Substitutions in a minibinder against a DUF302 domain-containing protein

The target was a DUF302 domain-containing protein from Alphaproteobacteria.

Target sequence: MKSGGMVIIKSDATYNDTVFRLNEALEMHEIVPMAWIDHAELARAAGLSLRPLLLVVFGNPSVGTPLMRTRPALGIDLPLKLLVWEAEDSVWIGYNEMAWLAARHRLPNDRPELAAMRNAIQSVASQTAGERVRQ

Starting binder: MTLPPVIITRPGQPPEVYNPKRPRMSREELRALGVDDADENTLVTINVDADGNIRTKLYPRRRR

Computed backbone of the complex, before any changes:
Amino acid sequence: MKSGGMVIIKSDATYNDTVFRLNEALEMHEIVPMAWIDHAELARAAGLSLRPLLLVVFGNPSVGTPLMRTRPALGIDLPLKLLVWEAEDSVWIGYNEMAWLAARHRLPNDRPELAAMRNAIQSVASQTAGERVRQ
Amino acid sequence: MTLPPVIITRPGQPPEVYNPKRPRMSREELRALGVDDADENTLVTINVDADGNIRTKLYPRRRR
């Protein structure tokens, strides 16, 4: 499902299980997160409440650098990010659609770096959601 | 018992990541942080705030 330049996927599990899967997916892909930002925990520490909302930032300089070399402003949208949140009785996973990023930064759609990033984040997101693809 | 995956976050710093392929934290160190019985089926996150307060969250896998 797509919404405003984002891909949004429903998880088939609880929030806690989904977060475990996210870390497991990152480990399987040998990805080390560059940031692990738990917005709900940050809110709690500031005396506020927020339902579970986790942002994880990760990337591969070998993939992103060639693109940013020609389009430095792309650096505002890289590294890639994956968001996990709980809303009502559902758990969701979201990330920026690569076609949207390419259009925003006027990148040629056929760059192999875009395909590599798309494949990586789609694979992590699918694993995190519990499967997906086609049954 | 296999060590749990651990992610440690501190303000303004990249996360520290510990897992079976990158272990640098012993069972004793985990125990000191209040994570006595976690194993490979539980992700442990440890947040250290600007005042040095520690908060631990556990994300157990429910599926078998």
């Amino acid at each position: 499902m797509k919404s405003g330049g984002m891909v949004i996927i429903k998880s088939d599990a609880t929030y806690n299980d989904t977060v475990f899967r996210l870390n497991e997916a990152l480990e399987m892909h040998e990805i080390v997160p560059m940031a692990w930002i738990d917005h709900a925990e940050l809110a709690r520490a500031a005396g506020l409440s927020l339902r579970p909302l986790l942002l994880v930032v990760f990337g591969n300089p070998s993939v992103g650098t060639p693109l940013m070399r020609t389009r430095p402003a792309l650096g505002i949208d890289l590294p890639l990010k994956l968001l996990v949140w709980e809303a009502e009785d559902s758990v969701w996973i979201g990330y920026n659609e690569m076609a949207w990023l390419a259009a925003r930064h006027r990148l040629p759609n056929d760059r192999p770096e875009l395909a590599a990033m798309r494949n990586a984040i789609q694979s992590v997101a699918s694993q995190t959601a519990g499967e997906r693809v086609r049954q | 018992m296999t060590l749990p995956p651990v992610i440690i976050t501190r303000p303004g710093q990249p996360p520290e990541v510990y897992n079976p392929k990158r272990p640098r934290m012993s069972r004793e160190e985990l125990r000191a942080l209040g994570v006595d019985d976690a194993d490979e089926n539980t992700l442990v996150t440890i947040n250290v705030d600007a005042d040095g307060n520690i908060r631990t969250k556990l994300y157990p896998r429910r599926r078998r």

All structures here were modeled, and every effect on binding is a prediction drawn from them rather than a measurement.

Mutant 1. The sequence containing N19T, L43Y and R55I was predicted to bind the target far more loosely than the starting binder, the first template. Binder Asn19 had rested against target Glu27, Leu43 against target Phe20, Asn23 and Trp36, and Arg55 had formed a salt bridge with target Glu41. The mutant could not be placed reliably on the target. Tyrosine may have crowded the leucine's site, and isoleucine could not keep the salt bridge, but their effects were not separable.

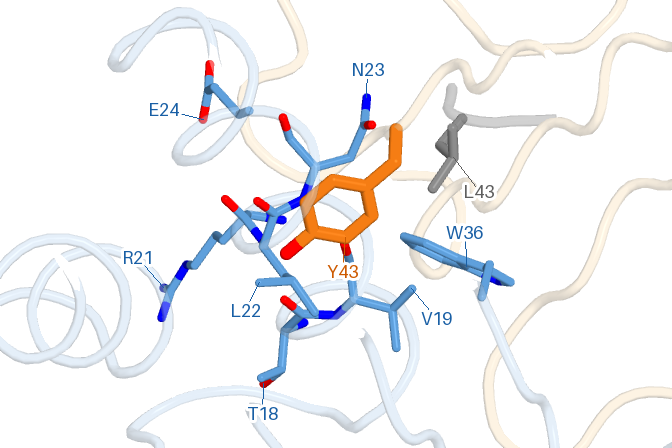
L43Y laid onto the earlier pose near target Val19, Asn23 and Trp36, with the old side chain gray, the new one orange and target residues blue. Here and below, any dashes link polar atoms that lie close in one sampled model; only those that persist from model to model count as bonds in the text.

Mutant 2. With L43P alone, the binder was expected to hold the target much more loosely than the template did. No dependable binding mode emerged. Leu43 sat in the binder's third strand, and proline, which lacks a backbone NH and has little reach, probably disturbed that strand while withdrawing the contact with target Phe20 and Trp36.

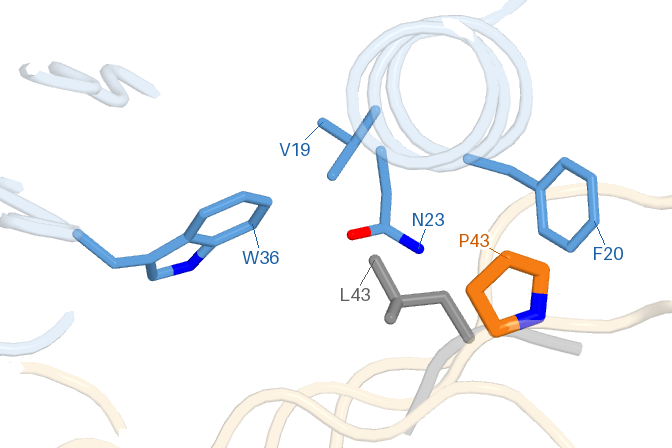
L43P overlaid on the earlier pose, with target Val19, Phe20, Asn23 and Trp36.

Mutant 3. Carrying N47L, the modeled complex appeared about as stable as the template's. Asn47, also in the third strand, had made no consistent contact, whereas leucine lay against target Glu41 and Leu42. Meanwhile binder Arg55 traded its contacts with target Glu41 and Arg44, salt bridge included, for one with target Ala45. Gains and losses may have canceled, and the substitution was not kept.

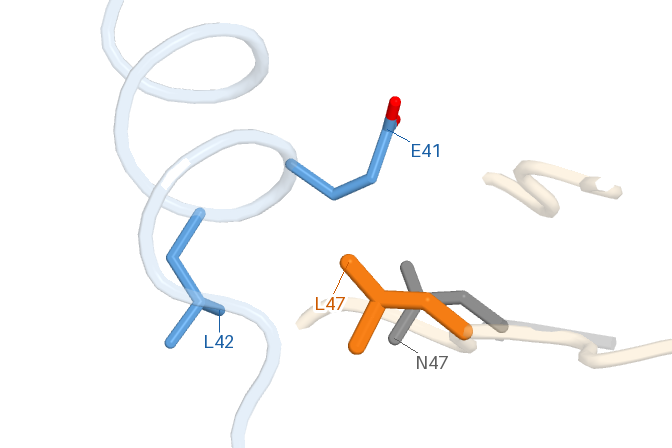
N47L beside target Glu41 and Leu42.

Mutant 4. Predicted binding strength for the I7T, N19H and P60V mutant was far lower than for the template. Binder Ile7 had leaned on target Trp36, Asn19 on target Glu27 and Pro60 on target Asn16; the mutant's position was too uncertain to read new contacts. A smaller, polar threonine was plausibly a poor partner for the tryptophan ring, though the other substitutions could also have been responsible.

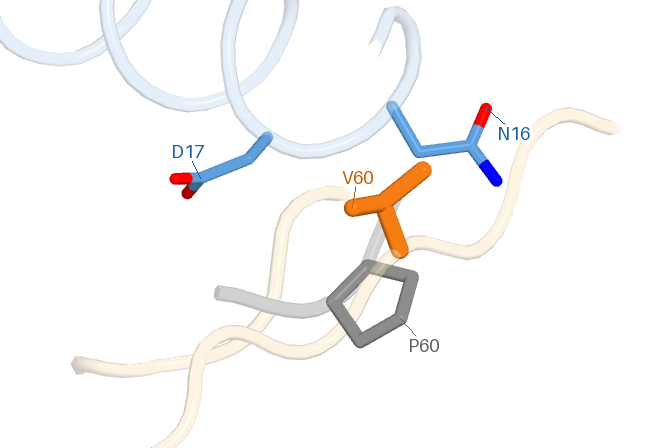
P60V superimposed on the earlier pose near target Asn16 and Asp17.

Mutant 5. The L58N mutant's predicted grip on the target was no tighter or looser than before. Leucine and asparagine at this position in the fourth strand both only grazed target Asn16, which probably explained why a switch from nonpolar to polar mattered so little. The template stayed as it was.

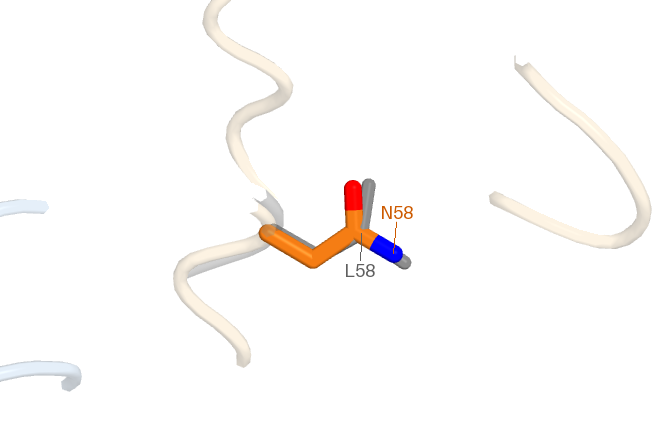
L58N, with no target residue near enough to be drawn.

Mutant 6. Under P5E, N47Q and R55L, the interface was predicted to become much weaker. Binder Pro5 had lain at the fringe of target Asn23 and Glu27, Asn47 had lacked a steady partner, and Arg55 had paired with target Glu41. The mutant found no convincing placement. Adding an acid near Glu27 and removing a base near Glu41 may both have been unfavorable on this acidic surface.

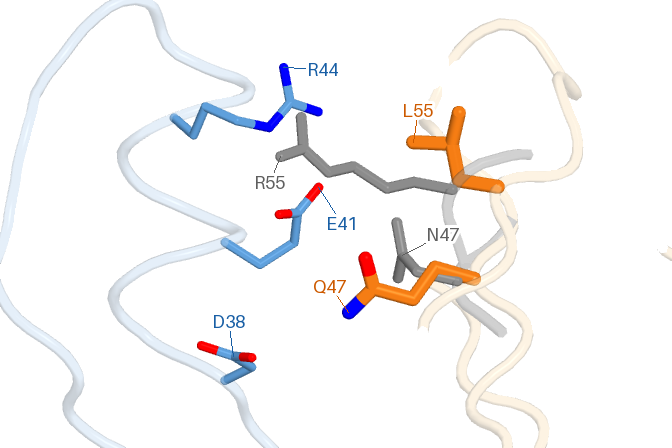
R55L and N47Q laid onto the earlier pose, with target Asp38, Glu41 and Arg44.

Mutant 7. The sequence containing T9I, N19G and T42I was predicted to bind far more tightly, and it became the template. In the first strand, Ile9 met target Trp36 as threonine had, but with a wholly nonpolar side chain suited to the ring. Gly19 gave up most of the asparagine's contact with target Glu27, while binder Pro20 and Arg22 settled against that residue and Arg22 hydrogen-bonded to the backbone of target Ile31. Glycine may have let this loop rearrange. Ile42, like the threonine before it, only brushed target Phe20. The gain could not be assigned to any one substitution.

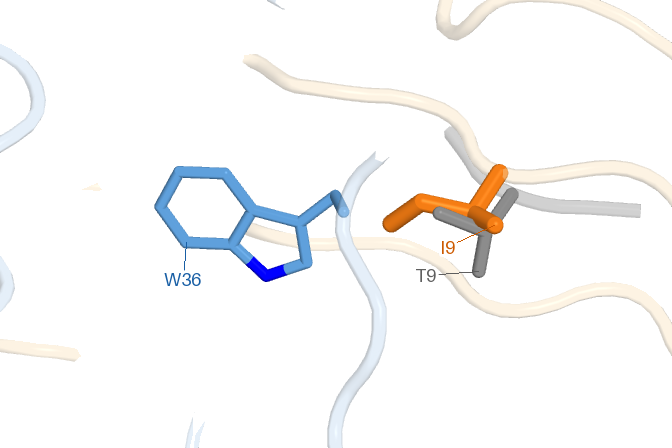
T9I next to target Trp36.

Mutant 8. As for I7V, E40K and R61D, this combination was expected to bind much more loosely than the new template. Binder Ile7 had contacted target Trp36, Glu40 had skimmed target Phe20, and Arg61 had lain on Phe20 while forming a salt bridge with target Glu24. No trustworthy complex was obtained. Aspartate at position 61 would have turned attraction into repulsion, a plausible cause, although valine's shorter reach or the new lysine might have contributed.

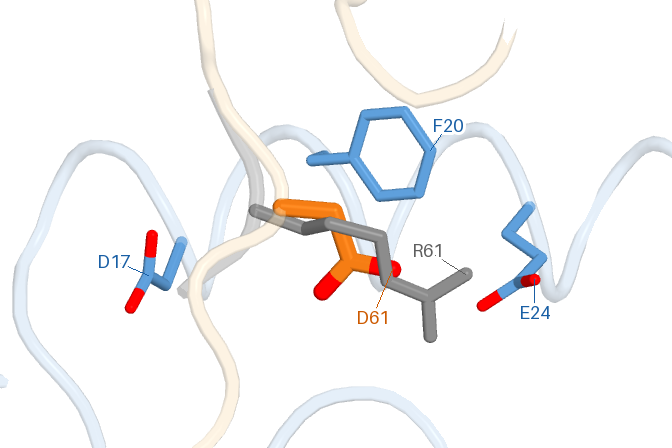
R61D with target Asp17, Phe20 and Glu24.

Mutant 9. Carrying P15G, the modeled complex appeared far less stable than the template's. Pro15, in a binder loop, had covered target Pro33, Met34 and Ala35, and glycine held none of them. Contacts shifted elsewhere too: binder Leu43 lost target Val19, for example, while Arg22 gained a salt bridge with target Glu27. The gains did not compensate, suggesting that the proline supplied both a nonpolar surface and useful rigidity.

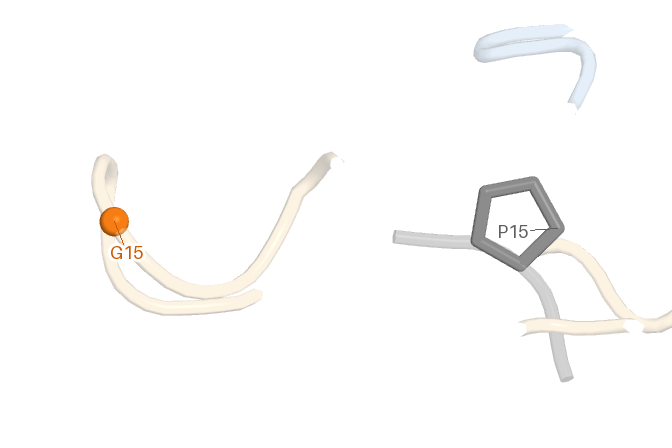
P15G with the old binder laid onto the new pose and no target residue close enough to show.

Mutant 10. Computed binding strength for the P60D mutant was higher than for the template, so the substitution was carried forward. Aspartate made less contact with target Asn16 than proline had. However, neighboring binder Arg61 gained a salt bridge with target Asp17, and binder Pro5 came to rest on target Phe20, although Pro20 drew away from target Glu27. The benefit therefore seemed indirect, perhaps because releasing proline's backbone constraint let Arg61 sit better.

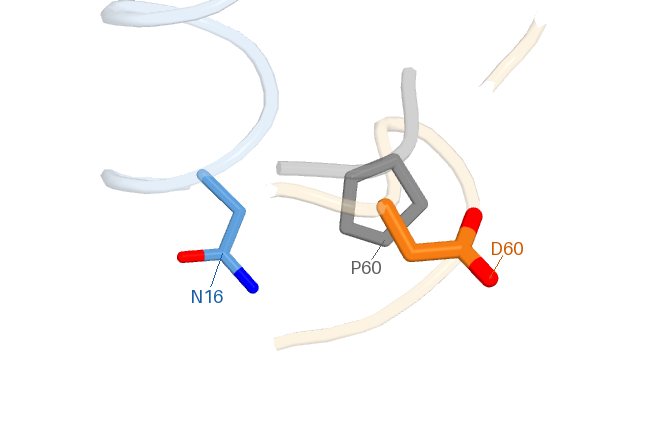
P60D beside target Asn16.

Mutant 11. The N41A mutant's predicted grip was looser than before. Binder residue 41, in a loop, had only marginal contact with target Phe20 as either asparagine or alanine, so the contacts did not explain the loss. Asparagine may have helped shape the loop leading into the third strand.

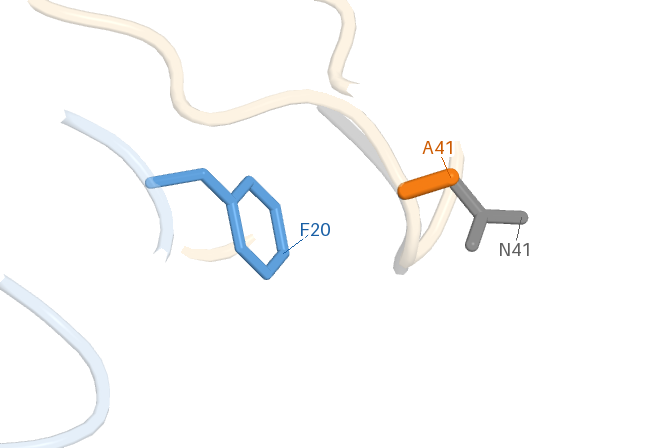
N41A near target Phe20.

Mutant 12. Under I9M, P20Y and E40I, the interface was predicted to become weaker. Met9 still touched target Trp36, and Ile40 remained peripheral to target Phe20. Tyr20 reached further than proline, contacting target Glu24 and Glu27 and making a backbone hydrogen bond to the latter, and binder Tyr59 gained a hydrogen bond to target Trp36. Against this, binder Lys21 lost its backbone hydrogen bond to Glu27, Pro15 lost target Ala35, and Val17 lost target Val32. The new contacts apparently did not repay those displaced.

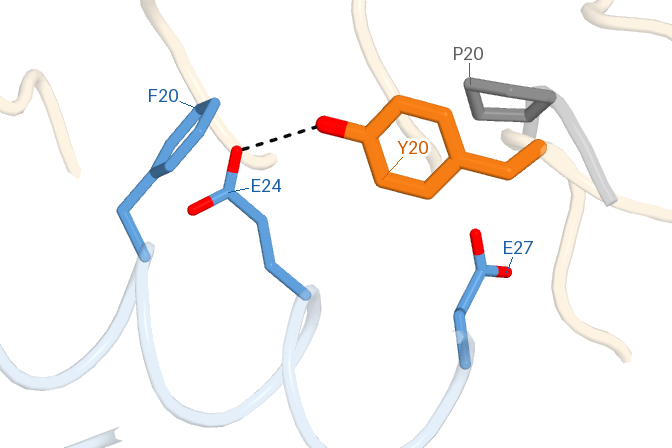
P20Y with target Phe20, Glu24 and Glu27.

Mutant 13. The sequence containing E40Q, L43P and R55M was predicted to bind far more loosely, and its placement on the target was unresolved. Binder Glu40 had been peripheral, but Leu43 had contacted target Val19, Phe20, Asn23 and Trp36, and Arg55 had paired with target Glu41. L43P had been enough for such a result in mutant 2, so little could be learned about the other substitutions.

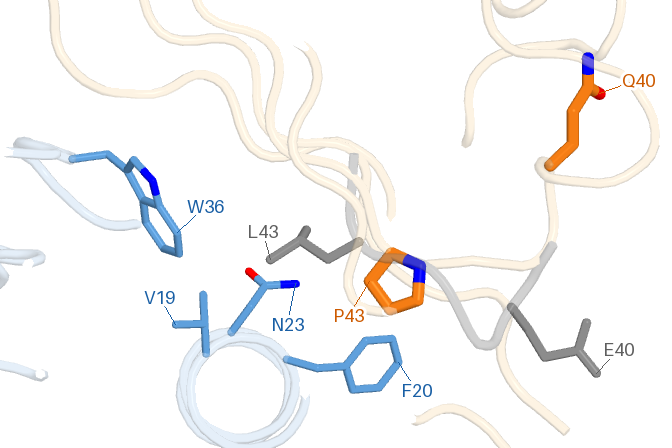
L43P and E40Q overlaid on the earlier pose, with target Val19, Phe20, Asn23 and Trp36.

Mutant 14. With L43M, the binder was expected to hold the target more loosely than the template did. Methionine kept the contacts with target Phe20, Asn23 and Trp36 but lost target Val19. Being nonpolar was evidently not sufficient, and leucine's branched shape probably fitted this site better than a flexible, unbranched chain.

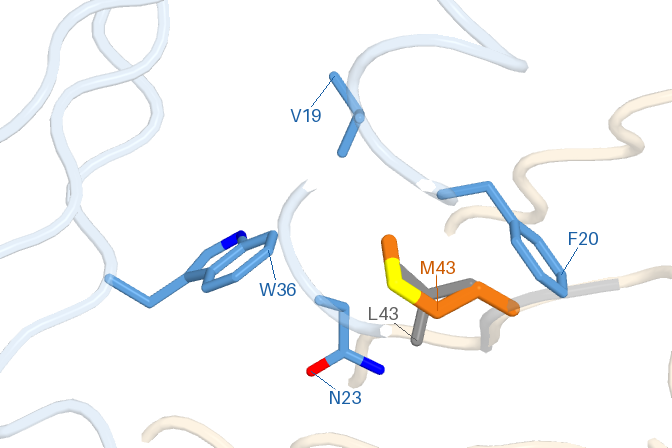
L43M among target Val19, Phe20, Asn23 and Trp36.

Mutant 15. Carrying I9V, R22L and L58F, the modeled complex appeared much less stable. Val9 still met target Trp36, and Phe58 only grazed target Asn16, as leucine had. Binder Arg22 had lain along target Glu27 and hydrogen-bonded to target Asn23 and the Ile31 backbone, whereas Leu22 made no lasting contact. Binder Val17 also lost target Val32. Removing the arginine's hydrogen bonds was the likeliest cause, though it was not tested alone.

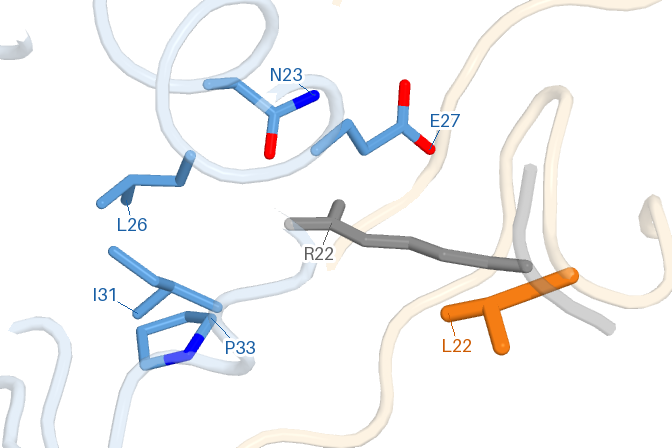
R22L with target Asn23, Leu26, Glu27, Ile31 and Pro33.

Mutant 16. Predicted binding strength for the N41F mutant was far lower than for the template. Binder Asn41 had scarcely reached target Phe20, and with phenylalanine there no reliable complex was found. Since both a small and a large nonpolar replacement fared worse, asparagine's polar group or backbone preferences may have supported the loop.

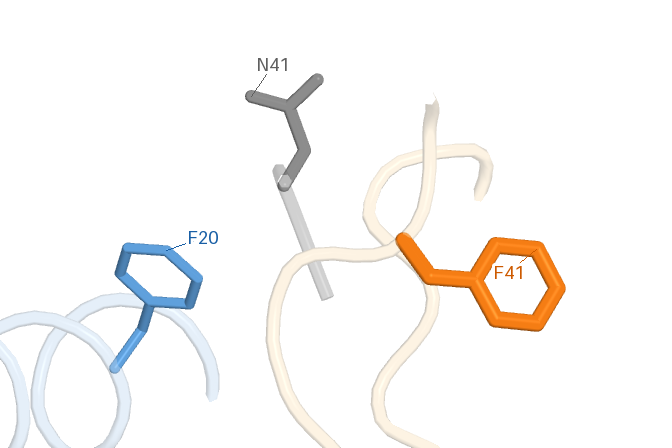
N41F laid onto the earlier pose beside target Phe20.

The best design was mutant 10, which carried T9I, N19G, T42I and P60D. It had a confidently modeled interface and was predicted to bind far more strongly than the starting binder.

Final binder: MTLPPVIIIRPGQPPEVYGPKRPRMSREELRALGVDDADENILVTINVDADGNIRTKLYDRRRR

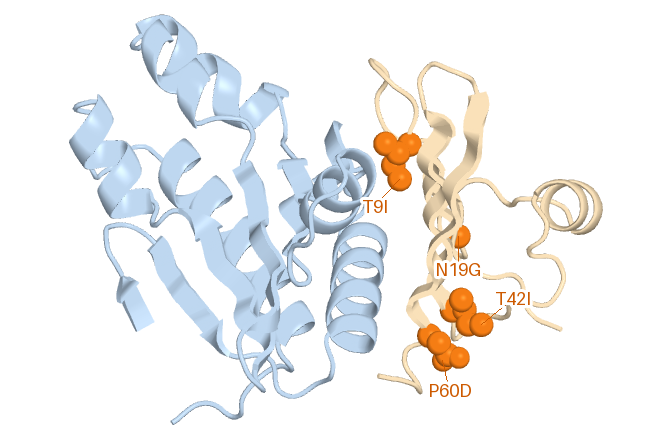
The whole final complex, with the target pale blue, the binder pale orange and side chains that differ from the start as orange spheres.

Overall, the predictions favored a nonpolar center over target Trp36, Phe20 and Val19, supplied by binder Ile7, Ile9 and Leu43 and joined by Pro5, Thr45 and Tyr59. Beside it, Pro15 and Val17 covered the target stretch from Val32 to Ala35. Single substitutions gave the firmest support for keeping leucine at 43, proline at 15 and asparagine at 41, and for aspartate over proline at 60.

Around that center, the models favored basic side chains facing the target's acids: Arg61 at Asp17 and Glu24, Lys57 at Asp38, Arg55 at Glu41, and Arg22 at Glu27, with hydrogen bonds to Asn23 and the Ile31 backbone. Support for these came from contacts and combined substitutions only, and mutant 3 lost the Arg55 salt bridge without a net penalty. Binder positions 47 and 58 each tolerated a change. The predictions argued against proline or methionine at 43, glycine at 15, alanine or phenylalanine at 41 and, less certainly, replacing the interface arginines with nonpolar or acidic residues.